Designing a minibinder against an octopine/nopaline dehydrogenase family protein

The target, an NAD/NADP octopine/nopaline dehydrogenase family protein from Lactobacillaceae, possibly a single domain: MPCYPLASYLNLTLTPSNPILHTSRLYRLFKDYRPGKVYKHLPLFYEDWDDETTRLLFKCDAEVQELCQHLSEFDLSGIRSLKEHYGQVEVAAFSAKIRSIASFKGLKTPGLETAGGYLPDFSSRYFSADFAFGLKLILQVGNLAQVALPTCQMLMTWYESLPLKHQEVSCARYGLNTRADLVAFYGQ

The starting binder, 63 residues long: MRPRFPLAAVELFTPDGYEITFTMPLPEAEELVREFRENGEVRLSRHSYVRVVEIRVYLLFRA

Modelled complex:
Amino acid sequence: MPCYPLASYLNLTLTPSNPILHTSRLYRLFKDYRPGKVYKHLPLFYEDWDDETTRLLFKCDAEVQELCQHLSEFDLSGIRSLKEHYGQVEVAAFSAKIRSIASFKGLKTPGLETAGGYLPDFSSRYFSADFAFGLKLILQVGNLAQVALPTCQMLMTWYESLPLKHQEVSCARYGLNTRADLVAFYGQ
Amino acid sequence: MRPRFPLAAVELFTPDGYEITFTMPLPEAEELVREFRENGEVRLSRHSYVRVVEIRVYLLFRA
Repeated sequence: MPCYPLASYLNLTLTPSNPILHTSRLYRLFKDYRPGKVYKHLPLFYEDWDDETTRLLFKCDAEVQELCQHLSEFDLSGIRSLKEHYGQVEVAAFSAKIRSIASFKGLKTPGLETAGGYLPDFSSRYFSADFAFGLKLILQVGNLAQVALPTCQMLMTWYESLPLKHQEVSCARYGLNTRADLVAFYGQ
Repeated sequence: MRPRFPLAAVELFTPDGYEITFTMPLPEAEELVREFRENGEVRLSRHSYVRVVEIRVYLLFRA
């Protein structure tokens, strides 16, 4: 397993391409979920990507970029916005780009088939890896830097309201309790 | 106080040059590597797999 210098890992932790992309999509797909609700149809995750998801994603992306700008101890200029990463700055063009990615075609929304349709599959990596670890860690770095990420927080608050077994994940459990701890840990 | 396992970042690279990333405990990342080595694809959810040509794993936090 390859190992890289520790300073580059803050770039990976804050790289937004999936922690905000998957969570914004899941929110748009399932925001009206309540115990007992069955979805008659689930769209394809990427191939049926819509503009409302992109609008939400752009808000989250702007918040992550703001966080990166406030972490002045680090050169985070290499963390590209999603607009830069996908090369599309307008909502409709970005959505069309996501729908067009050949490797992502046919990938399903995480669902469990049941009578009358589908339930959300809360055991999928889209939920567990992206909410419980990816987005949560971005938000906790934001807290240590004293930078608000209100749209990202709204996604997390929604996730935490869901009837599933939530994991206890925090920067503090890894010894990162302050901004100075981030600098000591990643600045080597 | 510290978690039992380190956290890892995982980058899954697709044949057409895109990536999917996850953050997870190291044993789950090792399981993804086994799936890739055995099948050339990784399970994202029940009945949903992505074809992968390369995986990179990075240690984010030590236990």

The site is largely helical. On the target, Tyr9, Leu12, Phe133, Leu137 and Tyr174 offer nonpolar surface, while another stretch runs from Ile101 through Ser103 and Phe104 to Leu112. Target Asn18 and Arg125 supply polar groups. The binder meets these mainly with its strands and loops.

Every structure and outcome here is a computed prediction, and none has been checked by experiment. Each design makes replacements in the binder and is compared with the current lead, initially the starting sequence. Replacements come in groups, so the reasons offered are inferences.

1. How does the binder fare with Pro3→Ser, Ile20→Thr and Glu35→Val? Result: It underperforms the current lead in silico. Ser3 gives up proline's packing on target Arg173 and Tyr174. Thr20 trades nonpolar contact with target Phe104 for a hydrogen bond to target Asn18, and uncharged Val35 cannot keep the salt bridge to target Arg125. Any of these losses could be responsible.

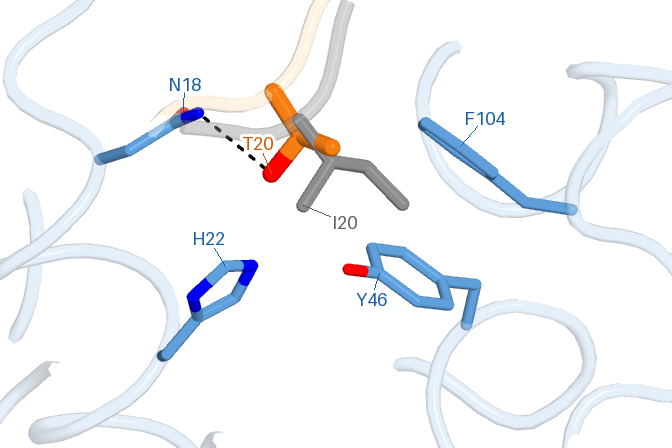
Ile20→Thr near target Asn18 and Phe104, with the old side chain gray, the new one orange and target residues blue. Only one of the repeated predictions is pictured each time, with dashes for its possible hydrogen bonds; only those that persist from model to model count as bonds in the text.

2. What follows from Leu26→Asp, Leu44→Glu and His47→Trp? Result: The design underperforms by a wide margin in silico. Leu44 packs on target Tyr126 and pairs backbone to backbone with target Arg125. Glu44 loses that pairing, though it hydrogen-bonds to target Ser124 and Tyr126. Placing a charge in this packed spot may be costly. Positions 26 and 47 make little contact before or after.

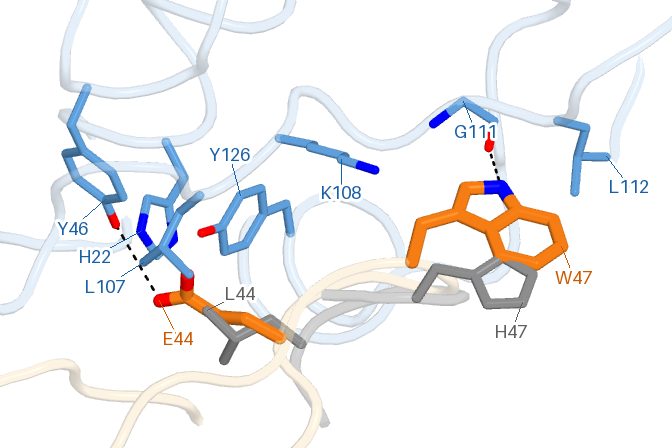
Leu44→Glu and His47→Trp near target Lys108, Leu112 and Tyr126.

3. Do Phe5→Ile, Ile20→Leu and Arg56→Phe make a difference? Result: In silico, the design is about level with the current lead, which stays. Loop position 5 hydrogen-bonds to target Tyr174 through its backbone, so isoleucine can do the same job. Leu20 keeps target Phe104 and adds packing on target Asn18, while binder Pro3 loses its packing. Position 56 is peripheral with either residue.

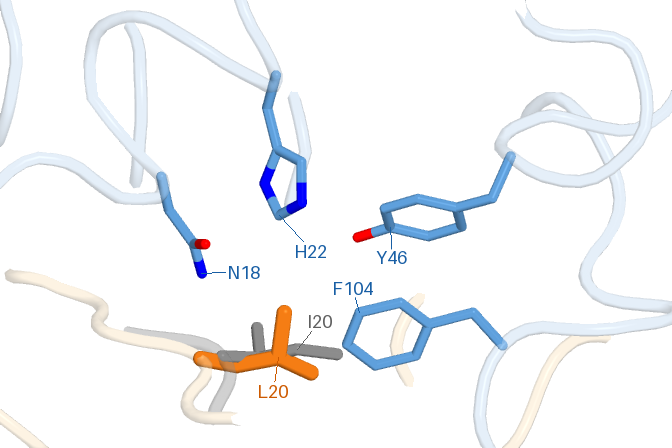
Ile20→Leu near target Asn18, His22 and Phe104.

4. What about Met1→Phe, Leu7→Gln and Arg46→Tyr? Result: This combination underperforms in silico. Leu7, on the first strand, packs against target Phe133 and Tyr174, but Gln7 retains only Phe133. A polar amide probably suits these aromatic rings less well. Tyr46 packs on target Leu112 as arginine does, and Phe1 finds no stable partner.

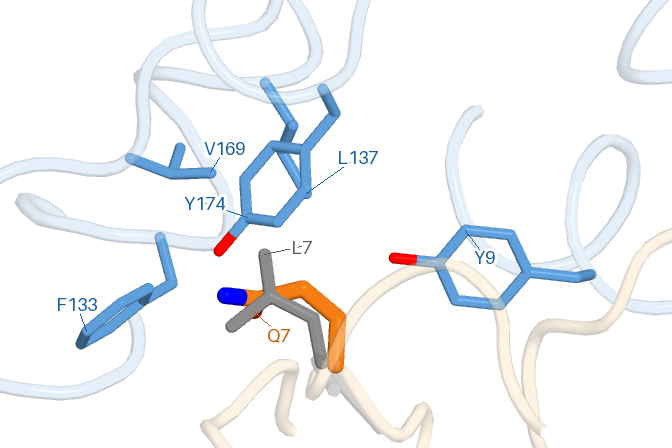
Leu7→Gln near target Phe133, Leu137 and Tyr174.

5. How do Met1→Tyr, Leu7→Asn and Glu35→Asp compare? Result: They underperform the current lead in silico. Asn7, another amide, also loses target Tyr174. Asp35 keeps the negative charge but seems too short to reach target Arg125 from the binder's helix. A new salt bridge from binder Glu31 to that arginine, and Tyr1 packing on target Arg173 and Tyr174, apparently do not compensate.

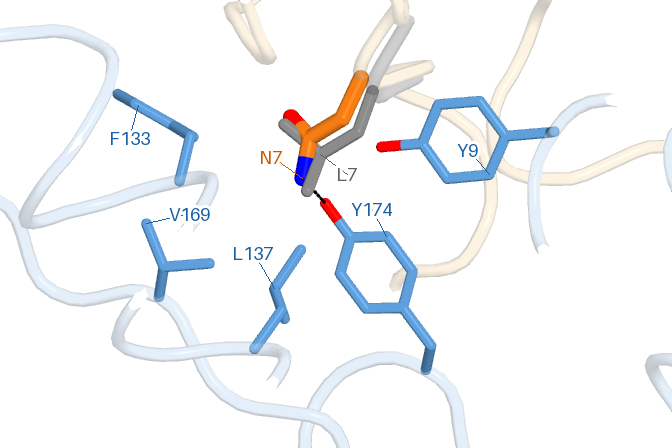
Leu7→Asn near target Phe133, Leu137 and Tyr174.

6. What happens with Glu35→Arg, Arg56→Glu and Leu60→Arg? Result: In silico, the design underperforms. Arg35 replaces the salt bridge to target Arg125 with a like charge that makes no lasting contact, and binder Leu44 loses its backbone pairing there. Arg60 still packs on target Tyr9 and adds backbone hydrogen bonds to target Tyr9 and Tyr186, but brings charge into largely nonpolar surroundings. Glu56 stays clear of the target.

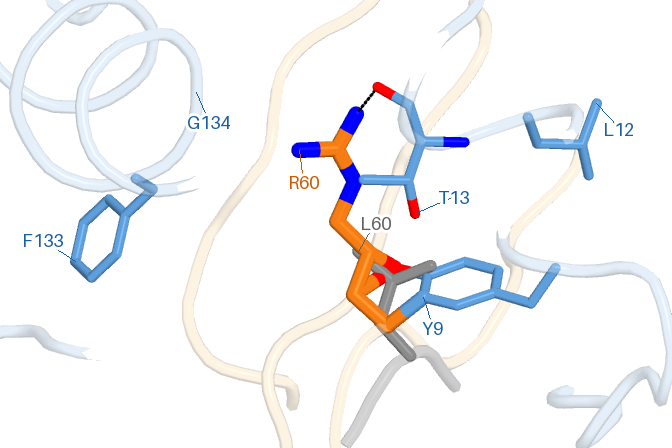
Leu60→Arg near target Tyr9, Leu12 and Thr13.

7. Where do Thr23→Ile, Leu32→Met and Leu60→Ile take the binder? Result: The design outperforms in silico and becomes the current lead, carrying all three replacements forward. On the second strand, Thr23 packs only on target Phe133, whereas Ile23 also reaches target Thr13 and Gly134. Exchanging a hydroxyl for hydrocarbon plausibly fills this patch better. Met32 preserves packing on target Arg125, and Ile60 keeps target Tyr9 while gaining a backbone hydrogen bond to target Tyr186.

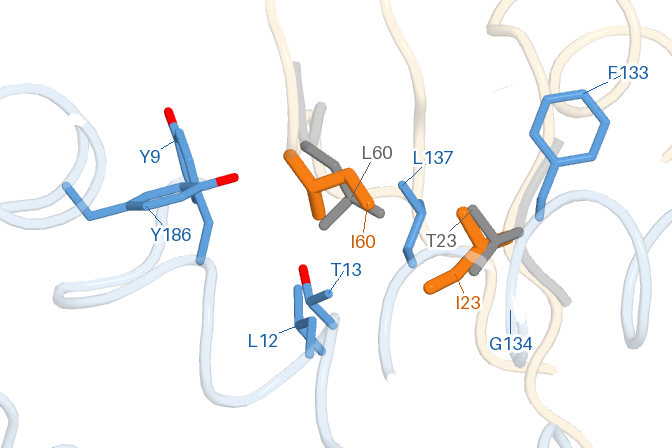
Thr23→Ile and Leu60→Ile near target Tyr9, Thr13, Phe133, Gly134 and Tyr186.

8. What is the effect of Pro3→Val, Met32→Asp and Arg62→Trp? Result: The design roughly matches the current lead in silico and is not kept. Trp62 packs on target Phe185 and Tyr186, where arginine has little contact, while Val3 loses target Arg173 and Tyr174. Asp32 forms a salt bridge to target Arg125, but binder Glu35 and Leu44 lose their bonds to it. Gains and losses may cancel.

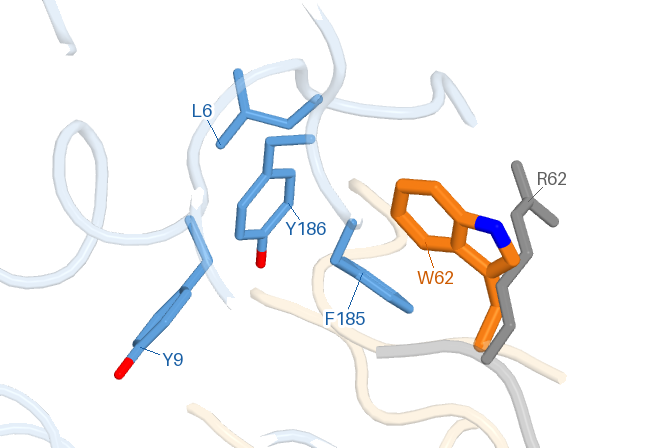
Arg62→Trp near target Phe185 and Tyr186.

9. How does the binder respond to Thr14→Asp, Ala29→Arg and Arg43→Glu? Result: It underperforms in silico. Asp14 adds a hydrogen bond to target Ser103 and packing on target Phe104, but binder Asp16 loses its hydrogen bonds to the backbone of target Ala102 and Ser103. The neighboring carboxylates may compete for one spot. Glu43 keeps the backbone bond to target Arg125, and Arg29 only grazes target Met1.

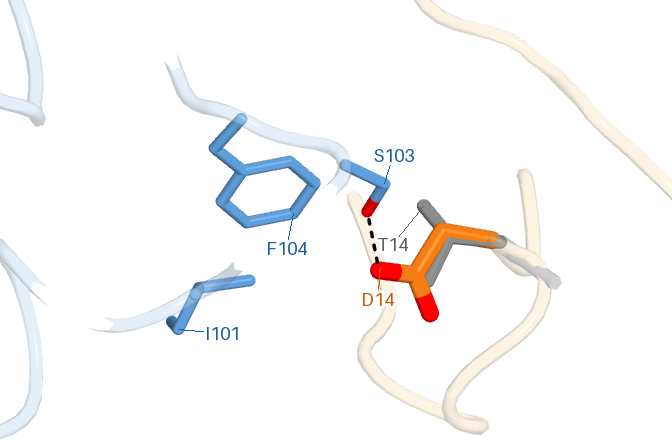
Thr14→Asp near target Ile101, Ser103 and Phe104.

10. What comes of Ala9→Ile, Glu35→Val and Leu59→Met? Result: Together they underperform in silico. Ile9 packs on target Leu12 just as alanine does, and position 59 remains marginal. The clearest change is at target Arg125, which loses both the salt bridge from position 35 and the backbone hydrogen bond from binder Arg43, again suggesting that the glutamate is useful.

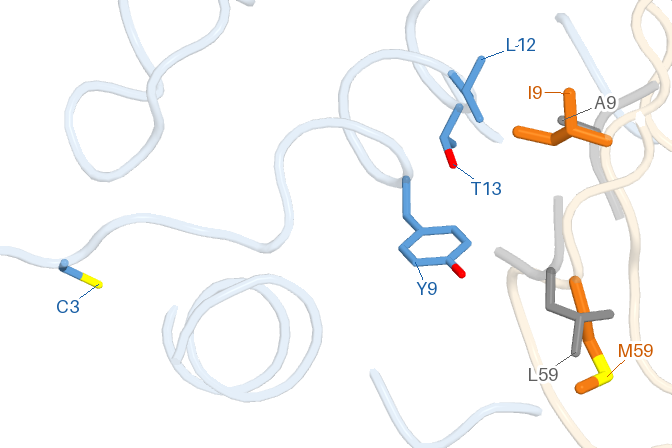
Leu59→Met and Ala9→Ile near target Cys3, Tyr9 and Leu12.

11. Do Met1→Ser, Tyr18→Gln and Tyr58→Arg shift the outcome? Result: In silico performance is about the same, and the current lead stands. Tyr18 packs on target Tyr86 and Ile101 and hydrogen-bonds to target Lys97; Gln18 instead rests on target Ile101 and Phe104. Arg58 retains target Tyr4 and Leu12, presumably through its hydrocarbon stem. Ser1 lacks methionine's backbone bond to target Arg173, at no evident cost.

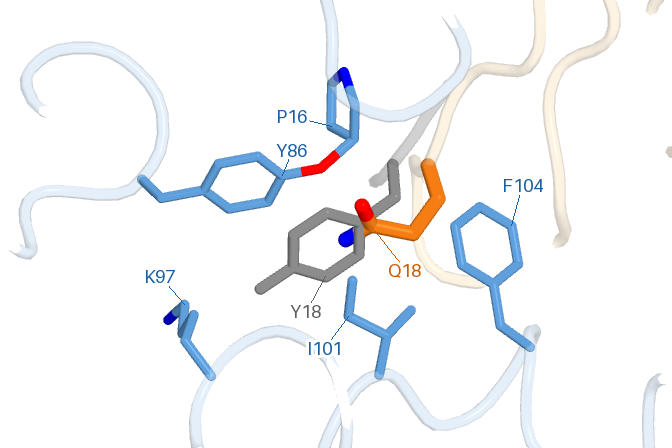
Tyr18→Gln near target Tyr86, Lys97, Ile101 and Phe104.

12. What do Phe5→Tyr, Glu19→Gln and Arg62→Lys do? Result: The design holds about even in silico and is set aside. Tyr5 keeps the backbone bond to target Tyr174, and Lys62, like arginine, only brushes target Tyr174 and Phe185. Gln19 turns a glancing contact into a backbone hydrogen bond to target Ser17. These conservative replacements leave the main packing intact.

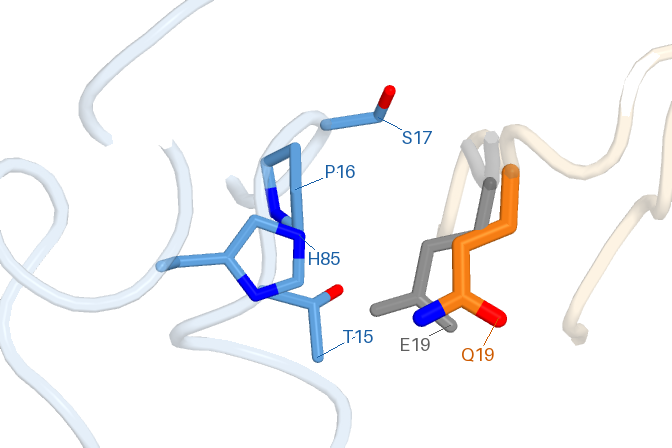
Glu19→Gln near target Ser17 and His85.

13. How do Asp16→Arg, Glu31→Gly and Val50→Ala fare? Result: In silico, they underperform severely. From its loop, Asp16 hydrogen-bonds to the backbone of target Ala102 and Ser103 and to the serine side chain. Long, positive Arg16 keeps none of this, making it the likeliest cause. However, Ala50 also gives up most contact with target Leu107, and Gly31, which has no target partner, may destabilize the binder's helix.

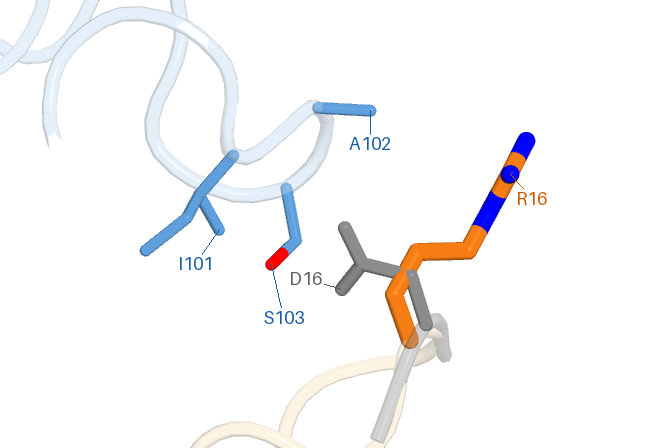
Asp16→Arg near target Ile101, Ala102 and Ser103.

14. What happens with Leu7→Ile, Ile20→Leu and Ala63→Pro? Result: This design outperforms in silico, and all three replacements pass into the new current lead. Their own contacts do not explain why: Ile7 still packs on target Phe133 and Tyr174, Leu20 on target Asn18 and Phe104, and Pro63 remains peripheral. Elsewhere, binder Thr21 gains target Thr15, and binder Ile60 and Phe61 gain target Thr13, suggesting a closer overall fit. Leu20 also appears in the level design 3, so it cannot be credited alone.

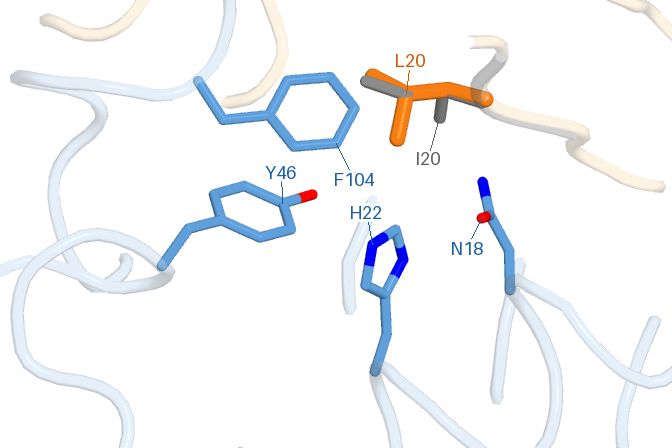
Ile20→Leu beside target Asn18, Tyr46 and Phe104.

15. What results from Leu20→Ile, Ser48→Pro and Tyr58→Arg? Result: The design underperforms the current lead in silico. Ile20 holds target Phe104 but loses target Asn18. Pro48 packs on target Gly106 and Leu107 but cannot donate serine's hydrogen bond to the backbone of target Lys108. Arg58 loses target Tyr4 and Leu12, although it keeps them in design 11, so its effect seems to depend on context.

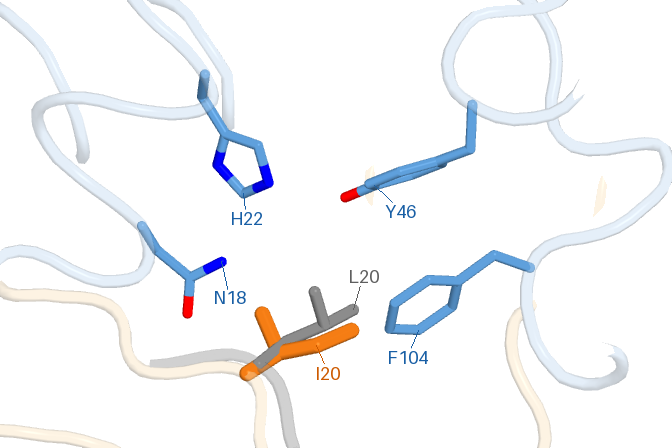
Leu20→Ile near target Asn18, His22 and Phe104.

16. How does the binder do with Tyr18→Met, Met24→Trp and Ser45→Phe? Result: In silico it underperforms. Trp24 adds packing on target Arg125, Ala129 and Phe133, and Phe45 spreads from target Pro110 to neighbors including Lys108 and Tyr126. Yet binder Phe22 loses target His22, Ala129 and Asp130, so the new bulk may displace it. Met18 drops the hydrogen bond to target Lys97, a loss tolerated in design 11.

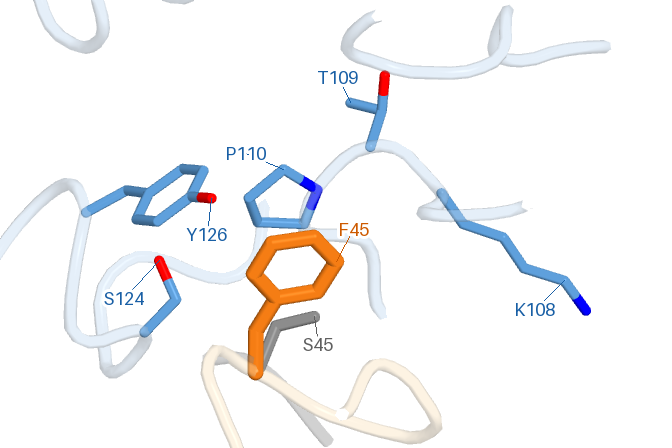
Ser45→Phe near target Lys108, Pro110, Ser124 and Tyr126.

17. What follows from Ile23→Pro, Glu30→Asn and Val33→Ile? Result: The design underperforms heavily in silico. Pro23 keeps target Phe133 and Gly134 and adds target Ala129, so its contacts do not account for the drop. Proline lacks a backbone NH and may distort the second strand. Both helix replacements lose target Met1, while binder Val57 and Leu59 lose target Cys3.

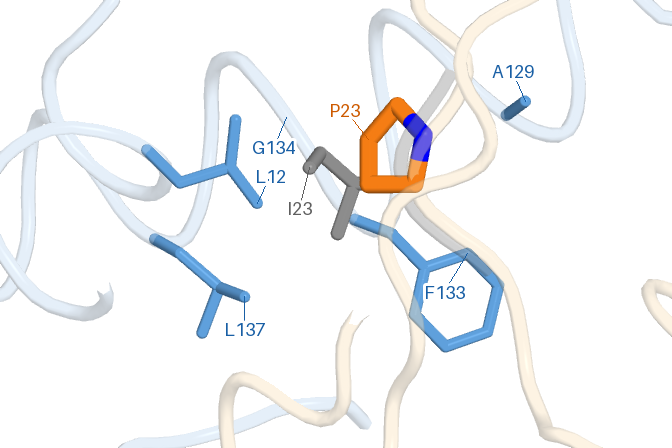
Ile23→Pro near target Ala129, Phe133 and Gly134.

18. What about Leu20→Asp, Val57→Trp and Ile60→Thr? Result: These underperform in silico. Charged Asp20 only skims target Asn18 and Phe104, where leucine packs. Thr60 keeps the backbone bond to target Tyr186 but loses isoleucine's packing on target Tyr9, Leu12 and Thr13. Trp57 adds packing and a hydrogen bond at target Pro2, apparently too little to offset the lost nonpolar contact.

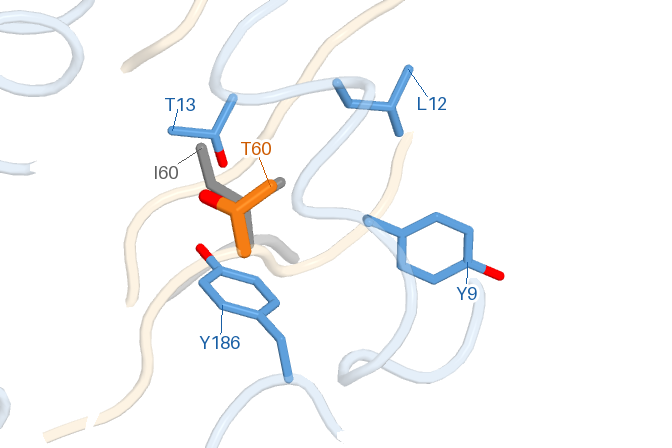
Ile60→Thr near target Tyr9, Leu12, Thr13 and Tyr186.

The best design overall is design 14, which outperforms the start in silico and has a confidently predicted interface. It carries Leu7→Ile, Ile20→Leu, Thr23→Ile, Leu32→Met, Leu60→Ile and Ala63→Pro.

Its sequence: MRPRFPIAAVELFTPDGYELTFIMPLPEAEEMVREFRENGEVRLSRHSYVRVVEIRVYLIFRP

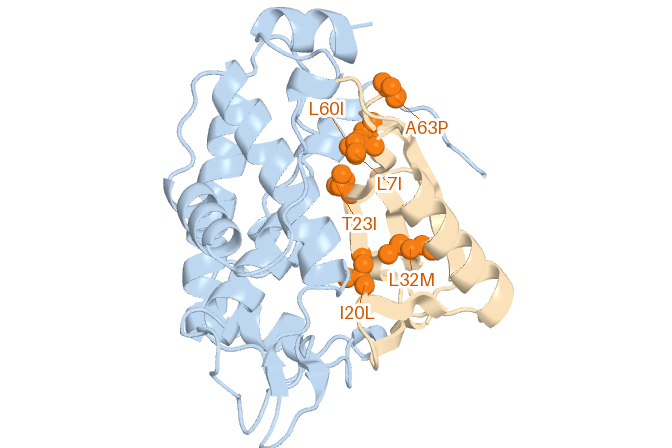
The final complex, with the target pale blue, the binder pale orange and side chains that differ from the start as orange spheres.

What does this target want from a binder? The predictions favor medium-sized aliphatic side chains on the strands: Ile7 against target Phe133 and Tyr174, Leu20 against target Asn18 and Phe104, Ile23 against target Phe133 and Gly134, and Ile60 against target Tyr9, Leu12 and Thr13. Binder Phe22 and Phe61 provide broad aromatic packing, though neither is tested by replacement.

Among polar contacts, the predictions favor binder Asp16, a short hydrogen-bond acceptor for target Ala102 and Ser103, and binder Glu35, an acid long enough to reach target Arg125. They also favor keeping binder Leu44 against target Tyr126. Binder positions 5, 19 and 62 appear more forgiving.

The predictions disfavor designs with polar or charged residues at binder positions 7, 20, 44 and 60, arginine at 16, a competing acid at 14, proline at 23 or 48, or bulky rings at 24 and 45 together. Since no replacement is tested alone, these are tendencies, and added contacts seem least useful when they displace existing ones.